# A nanobody series against an NfeD-like domain

The target is an NfeD-like C-terminal domain-containing protein from Actinomycetes. The site addressed here combines a patch of β-strands with the neighbouring loops, and its surface mixes hydrophobic and charged side chains.

Target sequence: MSDEAVIGCVGVLVIGTRGAAGPGEVLVRVRGGSETFLAWSPEPLPAGATVLVIESRGTRQVDVSAWHDPVDL

Starting nanobody (VHH): EVKLVESGGGLVQPGGSLRLSCAASGFTFSDSWLGWYRQTPGKQRDLVADIFISGLLYYGDSVKGRFTISRDNTKNTVYLQMNSLKPEDTAVYYCARDEVGARGREIYWGQGTQVTVSS

Backbone model:
Amino acid sequence: MSDEAVIGCVGVLVIGTRGAAGPGEVLVRVRGGSETFLAWSPEPLPAGATVLVIESRGTRQVDVSAWHDPVDL
Amino acid sequence: EVKLVESGGGLVQPGGSLRLSCAASGFTFSDSWLGWYRQTPGKQRDLVADIFISGLLYYGDSVKGRFTISRDNTKNTVYLQMNSLKPEDTAVYYCARDEVGARGREIYWGQGTQVTVSS
Repeated sequence: MSDEAVIGCVGVLVIGTRGAAGPGEVLVRVRGGSETFLAWSPEPLPAGATVLVIESRGTRQVDVSAWHDPVDL
Repeated sequence: EVKLVESGGGLVQPGGSLRLSCAASGFTFSDSWLGWYRQTPGKQRDLVADIFISGLLYYGDSVKGRFTISRDNTKNTVYLQMNSLKPEDTAVYYCARDEVGARGREIYWGQGTQVTVSS
């Protein structure tokens, strides 16, 4: 069952993502604490990057995108 | 020097089992994630399974339920238990330490071990 509460939460990659080749690992601020998930993104993102959870795949796997301040547009 | 040495490959009949081992040295094993990859001629190496520092595991869809990755930090060794093997599992299997970071990608590969599933 997918984890809807994690969608929209911000996290930091502990292990970078590998694009389509494989997941990374993200620490997400959720449920009043921090939890670790496997992270997927279309393009590789480096360890240390701040990311937004955009979708839950269930089984502690999430899709993420790079997070940036909208004012930097 | 980072070294990864795979072993345990061989010829096995469909439905059989093999256990691959990857002996690691030259880095702090307990602080590293490791993965098993496989490659057939003419194709890129595909991720088979990952074991992360947190204990989270990842399996490719084609092996989920049949393969189990584990590690033994006291032996600096990662294992891949392969059950219910199929001809399509035939490949060279590599243990790897692969990281995408701010400085770019660092990949450390073993020599590979051949797994052949054929009747």

All structures and changes in binding described here were computed, and none was measured at the bench. Numbering is sequential along each chain and follows no antibody scheme. In each round a script edited the parent sequence, meaning the best design up to that point.

## CDR2 and the target's arginine

Round 1 tried p.Asp50Tyr/p.Asp98Leu. The binder's Asp50, in CDR2, formed a salt bridge with target Arg18, while Asp98, in CDR3, only grazed the same arginine. Introducing the pair decreased the predicted affinity. The variant could not be placed reliably on the target, so its contacts were unreadable, but removing two carboxylates from around a positive charge was a plausible cause.

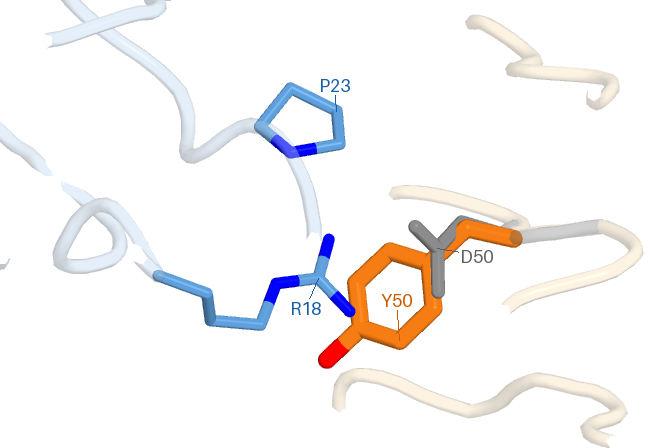
The p.Asp50Tyr edit laid onto the parent pose beside target Arg18 and Pro23, with the old side chain gray, the new one orange and target residues blue. In every panel, a dashed line is a polar contact in that particular model; only those that persist from model to model count as bonds in the text.

Round 2 made p.Leu56Tyr in CDR2, where the leucine lay against target strand residues Thr36, Phe37 and Leu38. This variant's predicted affinity sank below that of the parent sequence. No dependable pose emerged; a tyrosine ring may have been too long and rigid for the space the leucine occupied.

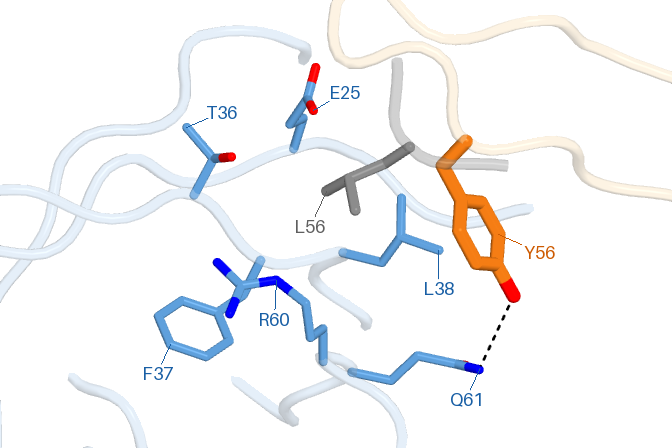
The p.Leu56Tyr edit near target Thr36, Phe37 and Leu38.

Round 3 modelled p.Asp50Gln alone, replacing the salt-bridge partner of target Arg18 with a neutral amide, and it appeared to impair binding. The pose was again uncertain. Glutamine can still form hydrogen bonds, so the position probably depended on aspartate's charge, its shorter reach, or both.

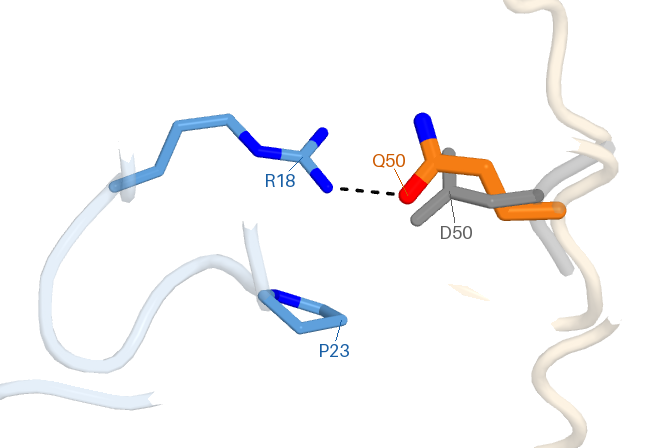
The p.Asp50Gln edit beside target Arg18 and Pro23.

## CDR3 on the target loops, CDR2 on the strands

In round 4 the edit was p.Ala102Ser, at a CDR3 residue that brushed target Pro46. With it applied, predicted binding stayed about flat, and the parent sequence was kept. The serine found no lasting contact, which suggested that this position sat at the margin of the interface.

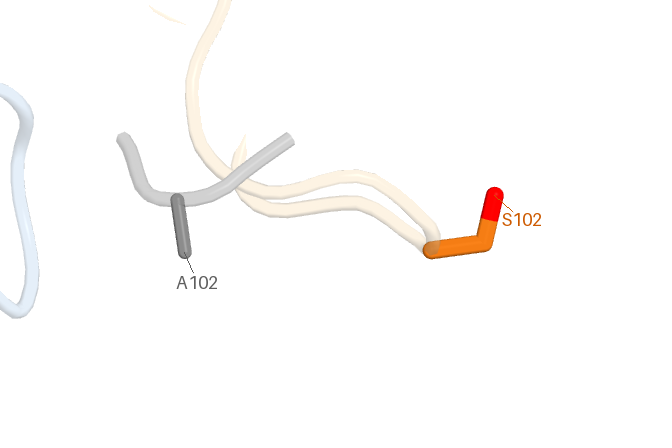
The p.Ala102Ser edit, with the old binder laid onto the new pose and no target residue near enough to draw.

Round 5 combined p.Phe52Ile/p.Asp98Gly. Binder Phe52 covered a patch formed by target Ile15, Pro23, Gly24, Glu25 and Leu38, and binder Asp98 lay just within reach of target Arg18. Introducing these edits lowered the computed affinity and left no trustworthy pose. A β-branched isoleucine might fit that patch poorly, but the missing aspartate could equally have been responsible.

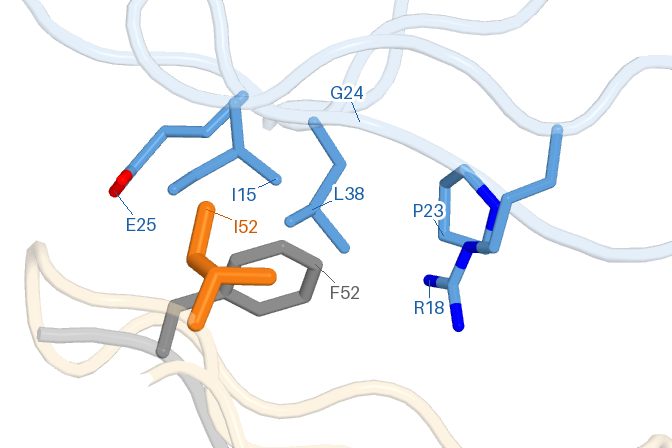
The p.Phe52Ile edit laid onto the parent pose, among target Ile15, Pro23, Gly24, Glu25 and Leu38.

Round 6 took p.Val100Met/p.Arg105Ile, both in CDR3. The valine skimmed the target loop stretches Gly16 to Arg18 and Pro44 to Ala47, and the arginine lightly touched target Pro44. The variant's expected affinity fell below the parent's. Its placement was too uncertain for contacts to explain the loss or assign it to either edit.

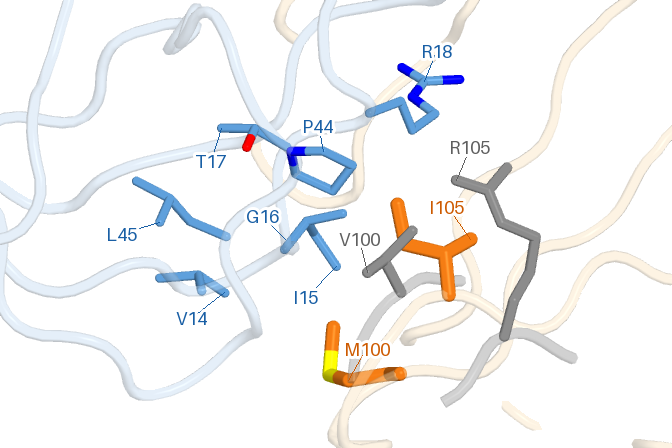
The p.Val100Met/p.Arg105Ile edits laid onto the parent pose, near target Val14 to Arg18, Pro44 and Leu45.

Round 7 modelled p.Leu56Asn/p.Val100Phe, changing the leucine that rested on target Thr36 to Leu38 and the valine that skimmed the target loops. The pair appeared to impair binding, and no convincing complex resulted. Asparagine would give up hydrophobic packing on the strand and phenylalanine might crowd the loops, though the two effects could not be separated.

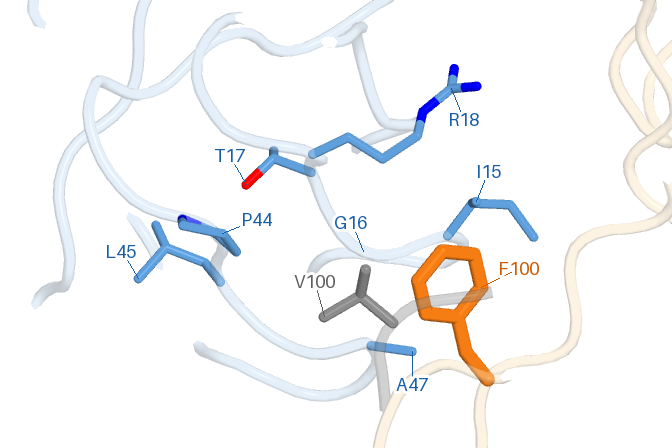
The p.Val100Phe edit laid onto the parent pose, near target Ile15 to Arg18, Pro44, Leu45 and Ala47.

Round 8 made p.Gly101Thr, at a CDR3 glycine in glancing contact with target Pro46. With this edit applied, predicted binding went up sharply, and the variant became the parent sequence. The threonine itself only brushed target Pro46 and Ala47, and the firmer new contacts appeared elsewhere. Binder Ile53 settled against target Ile15, binder Ser54 gained a backbone hydrogen bond to target Glu25, and binder Val100 packed against target Gly16. Glycine is very flexible, whereas threonine restricts the backbone, so the likeliest reading is that a better-ordered CDR3 helped both it and CDR2 to seat.

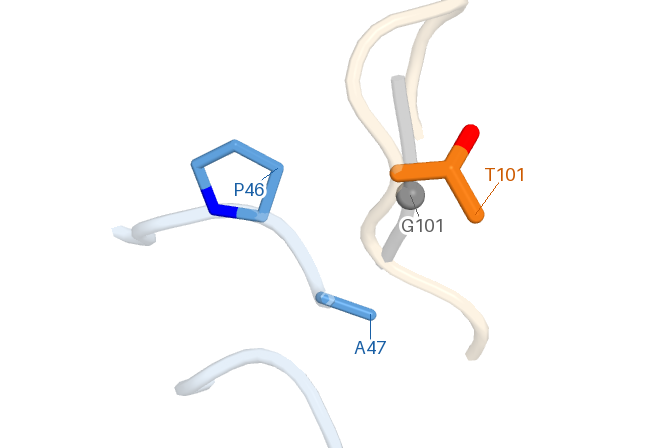
The p.Gly101Thr edit beside target Pro46 and Ala47.

## Around target Arg18, Glu25 and Trp40

Round 9 tested p.Asp98Gly alone. In the parent sequence, now carrying Thr101, this aspartate packed against target Arg18. Introducing the glycine greatly decreased the predicted affinity, and the pose became unreliable. Although Asp98 was not modelled in a salt bridge, its charge probably suited the arginine, and a glycine may also have loosened CDR3.

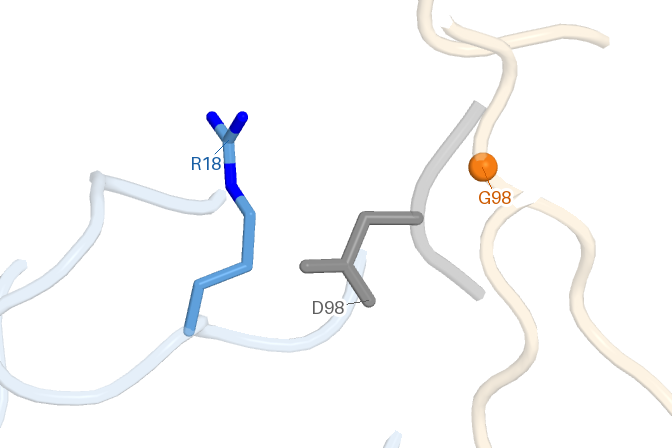
The p.Asp98Gly edit laid onto the parent pose, next to target Arg18.

Round 10 made p.Tyr58Gly in CDR2, where the ring lay against target Pro23, Leu38 and Trp40. The variant's computed affinity sank far below the parent's, with no well-defined binding mode. Proline, leucine and tryptophan all make good partners for an aromatic ring, and glycine presumably left that surface uncovered.

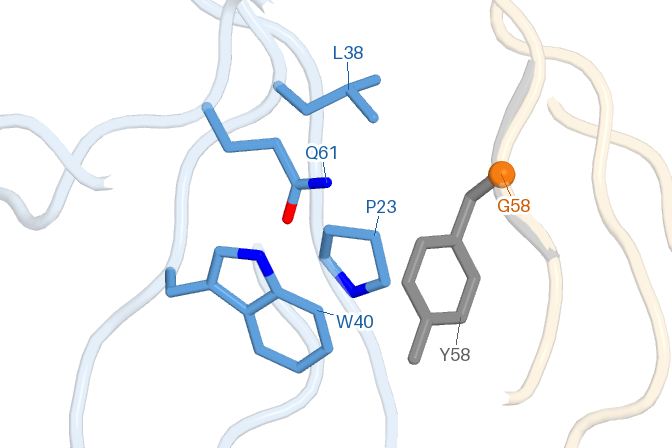
The p.Tyr58Gly edit laid onto the parent pose, with target Pro23, Leu38, Trp40 and Gln61.

Round 11 modelled p.Ser54His/p.Arg105Ile. Binder Ser54 hydrogen-bonded to target Glu25 through both backbone and side chain and leaned on target Thr36, while binder Arg105 grazed target Arg18 and Pro44. In the prediction, the pair appeared to impair binding severely. The histidine still hydrogen-bonded to Glu25 and packed against it and Thr36, but the backbone bond was gone, and the isoleucine held no steady contact. The larger ring may have eased CDR2 away from the strand, although losing the binder's arginine could have mattered as much.

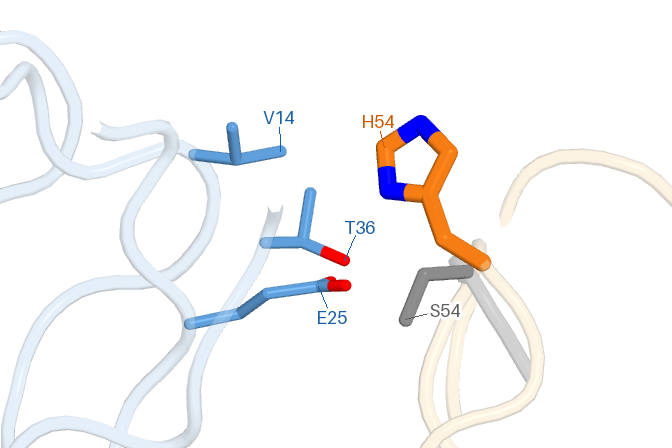
The p.Ser54His edit with target Val14, Glu25 and Thr36.

Round 12 paired p.Leu57Thr/p.Arg105Tyr. Both old residues made only light contact, the leucine with target Leu38 and the arginine with target Arg18 and Pro44. With these edits applied, predicted binding went down steeply. The variant had no reliable placement, and such faint original contacts did not explain so large a loss.

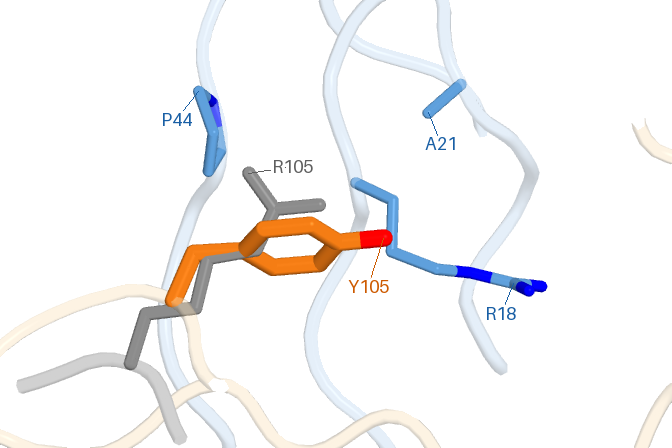
The p.Arg105Tyr edit near target Arg18, Ala21 and Pro44.

## The patch around target Ile15, Pro23 and Leu38

Round 13 tried p.Phe52Asn/p.Val100Gln. Binder Phe52 still covered this patch, and binder Val100 packed against target Gly16, Pro44 and Pro46, with a main-chain hydrogen bond to target Ala47. Introducing the two amides cut the predicted affinity heavily, and no credible pose remained. Burying a polar group without a partner is costly, which could have applied at either position.

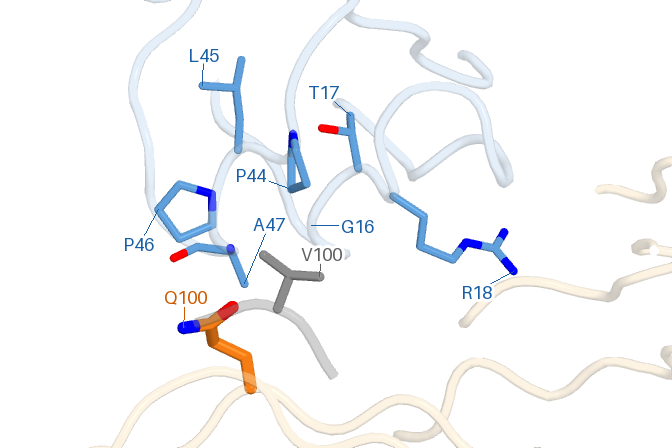
The p.Val100Gln edit laid onto the parent pose, with target Gly16 to Arg18 and Pro44 to Ala47.

Round 14 tried p.Phe52Met/p.Arg103Ser. The phenylalanine sat on target Ile15, Pro23, Gly24, Glu25 and Leu38, whereas the CDR3 arginine had no persistent contact. The variant's predicted affinity rose above that of the parent sequence, and both edits were carried forward. Binder Met52 touched the same residues as the ring had. Its neighbour Ile53 gained a backbone hydrogen bond to target Glu25, while binder Val100 lost its packing against target Pro44 and Pro46. A flexible hydrophobic side chain may have let CDR2 settle closer to the strand, but neither edit was tested alone, so Ser103 may have contributed.

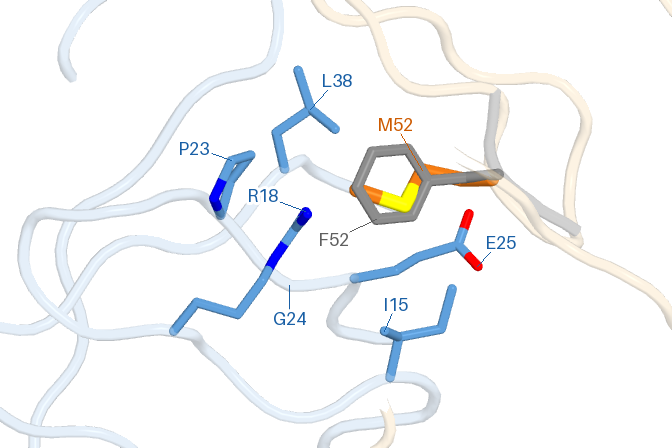
The p.Phe52Met edit among target Ile15, Pro23, Gly24, Glu25 and Leu38.

Round 15 modelled p.Met52Gln/p.Leu56Gln, replacing the methionine on that patch and the leucine on target Thr36, Phe37 and Leu38. The predicted effect was a severe impairment of binding, with no secure pose. Glutamine is close to both residues in size, so the loss pointed to polarity at one or both positions more than to bulk.

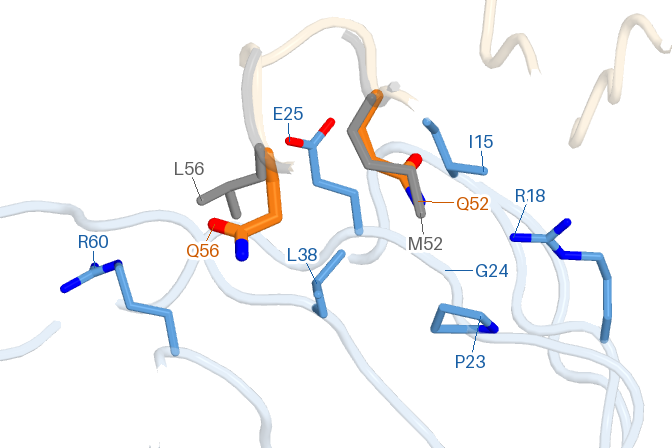
The p.Met52Gln/p.Leu56Gln edits laid onto the parent pose, near target Ile15, Pro23, Glu25 and Leu38.

## The flanks at binder Tyr58 and Arg105

Round 16 made p.Tyr58Phe/p.Arg105Tyr. The tyrosine rested on target Pro23, Leu38 and Trp40, and the arginine just reached target Arg18 and Pro44. With both edits applied, computed binding dropped a long way, and the complex was poorly defined. Phenylalanine keeps the ring, which cast suspicion on position 105, but a role for the hydroxyl of binder Tyr58 could not be excluded.

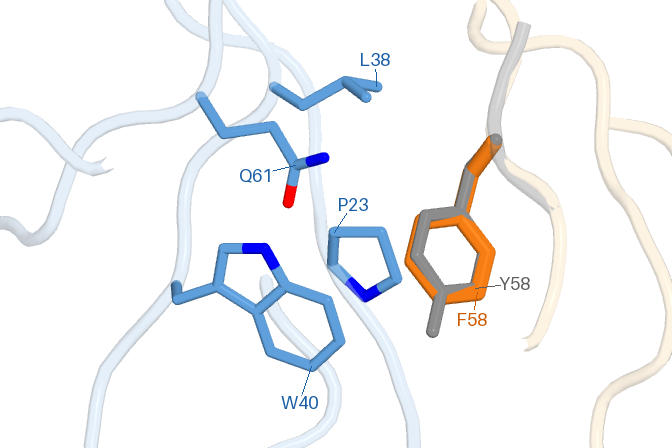
The p.Tyr58Phe edit laid onto the parent pose, with target Pro23, Leu38, Trp40 and Gln61.

Round 17 tested p.Arg105Trp alone, at that same light contact with target Arg18 and Pro44. Introducing the tryptophan greatly decreased the predicted affinity, and the binder could not be positioned with confidence. The contacts did not account for this. The binder's arginine may have supported the shape of CDR3, or this position may simply disfavor hydrophobic side chains.

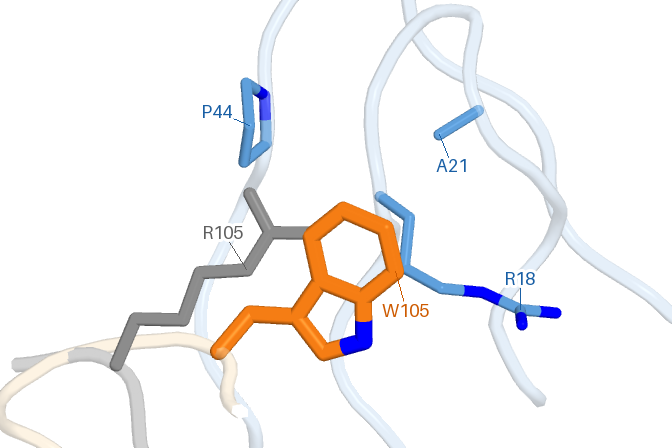
The p.Arg105Trp edit near target Arg18, Ala21 and Pro44.

Round 18 combined p.Thr101Pro/p.Arg105Leu. The threonine brushed target Pro46 and Ala47, and the arginine brushed target Arg18 and Pro44. The variant's expected affinity sank far below the parent's. The leucine did pack against target Pro44, but the proline made no stable contact and the pose shifted. Binder Ile53 and Ser54 lost their backbone hydrogen bonds to target Glu25, and Ser54 came away from target Thr36. One or both edits probably reshaped CDR3 enough to disturb the seating of CDR2.

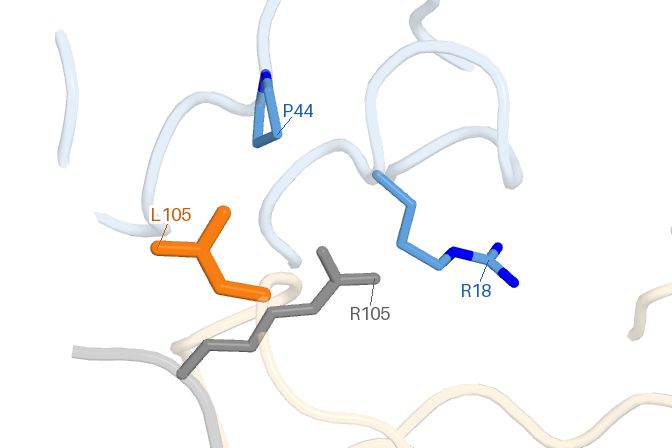
The p.Arg105Leu edit with target Arg18 and Pro44.

## The interface as a whole

The best design of the series came from round 14 and carried p.Phe52Met/p.Gly101Thr/p.Arg103Ser. Its predicted binding ranked far above that of the starting nanobody, although the modelled interface was only moderately confident.

Final nanobody: EVKLVESGGGLVQPGGSLRLSCAASGFTFSDSWLGWYRQTPGKQRDLVADIMISGLLYYGDSVKGRFTISRDNTKNTVYLQMNSLKPEDTAVYYCARDEVTASGREIYWGQGTQVTVSS

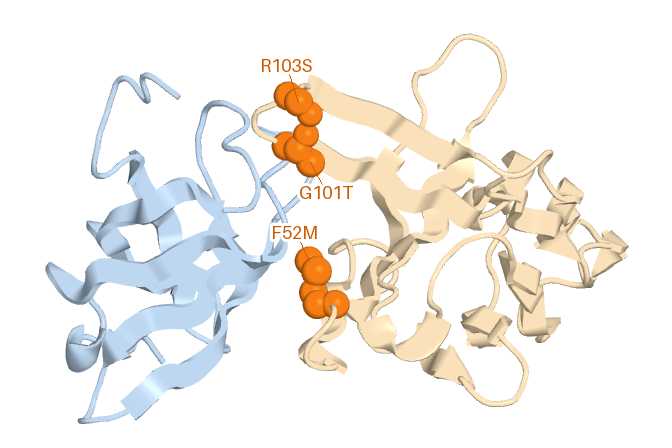
The whole final complex, with the target pale blue, the binder pale orange and the side chains that differ from the start as orange spheres.

The predictions favor a binder that lays a hydrophobic CDR2 across target Ile15, Pro23, Leu38 and Trp40. That means methionine or phenylalanine at binder position 52, with methionine in the best design, leucine at 56 and tyrosine at 58. A small serine at 54 suits the arrangement in which the backbones of binder residues 53 and 54 hydrogen-bond to target Glu25. Target Arg18 is best met by aspartates at binder positions 50 and 98. Binder Tyr37 also hydrogen-bonds to that arginine, and binder Trp33 rests on target Ile15, though neither was varied.

In CDR3, the predictions favor valine at 100 against the target loops, threonine over glycine at 101, and arginine at 105, while 102 accepts alanine or serine. They argue against removing either aspartate, stripping the ring from 58, or placing a large aromatic at 56 or 105. On the weaker evidence of paired edits, they also disfavor amides at 52 and 56, larger residues at 54 and 100, and proline at 101. Light contact with this target does not make a position free to change, since edits at binder positions 101 and 105 each had large predicted effects.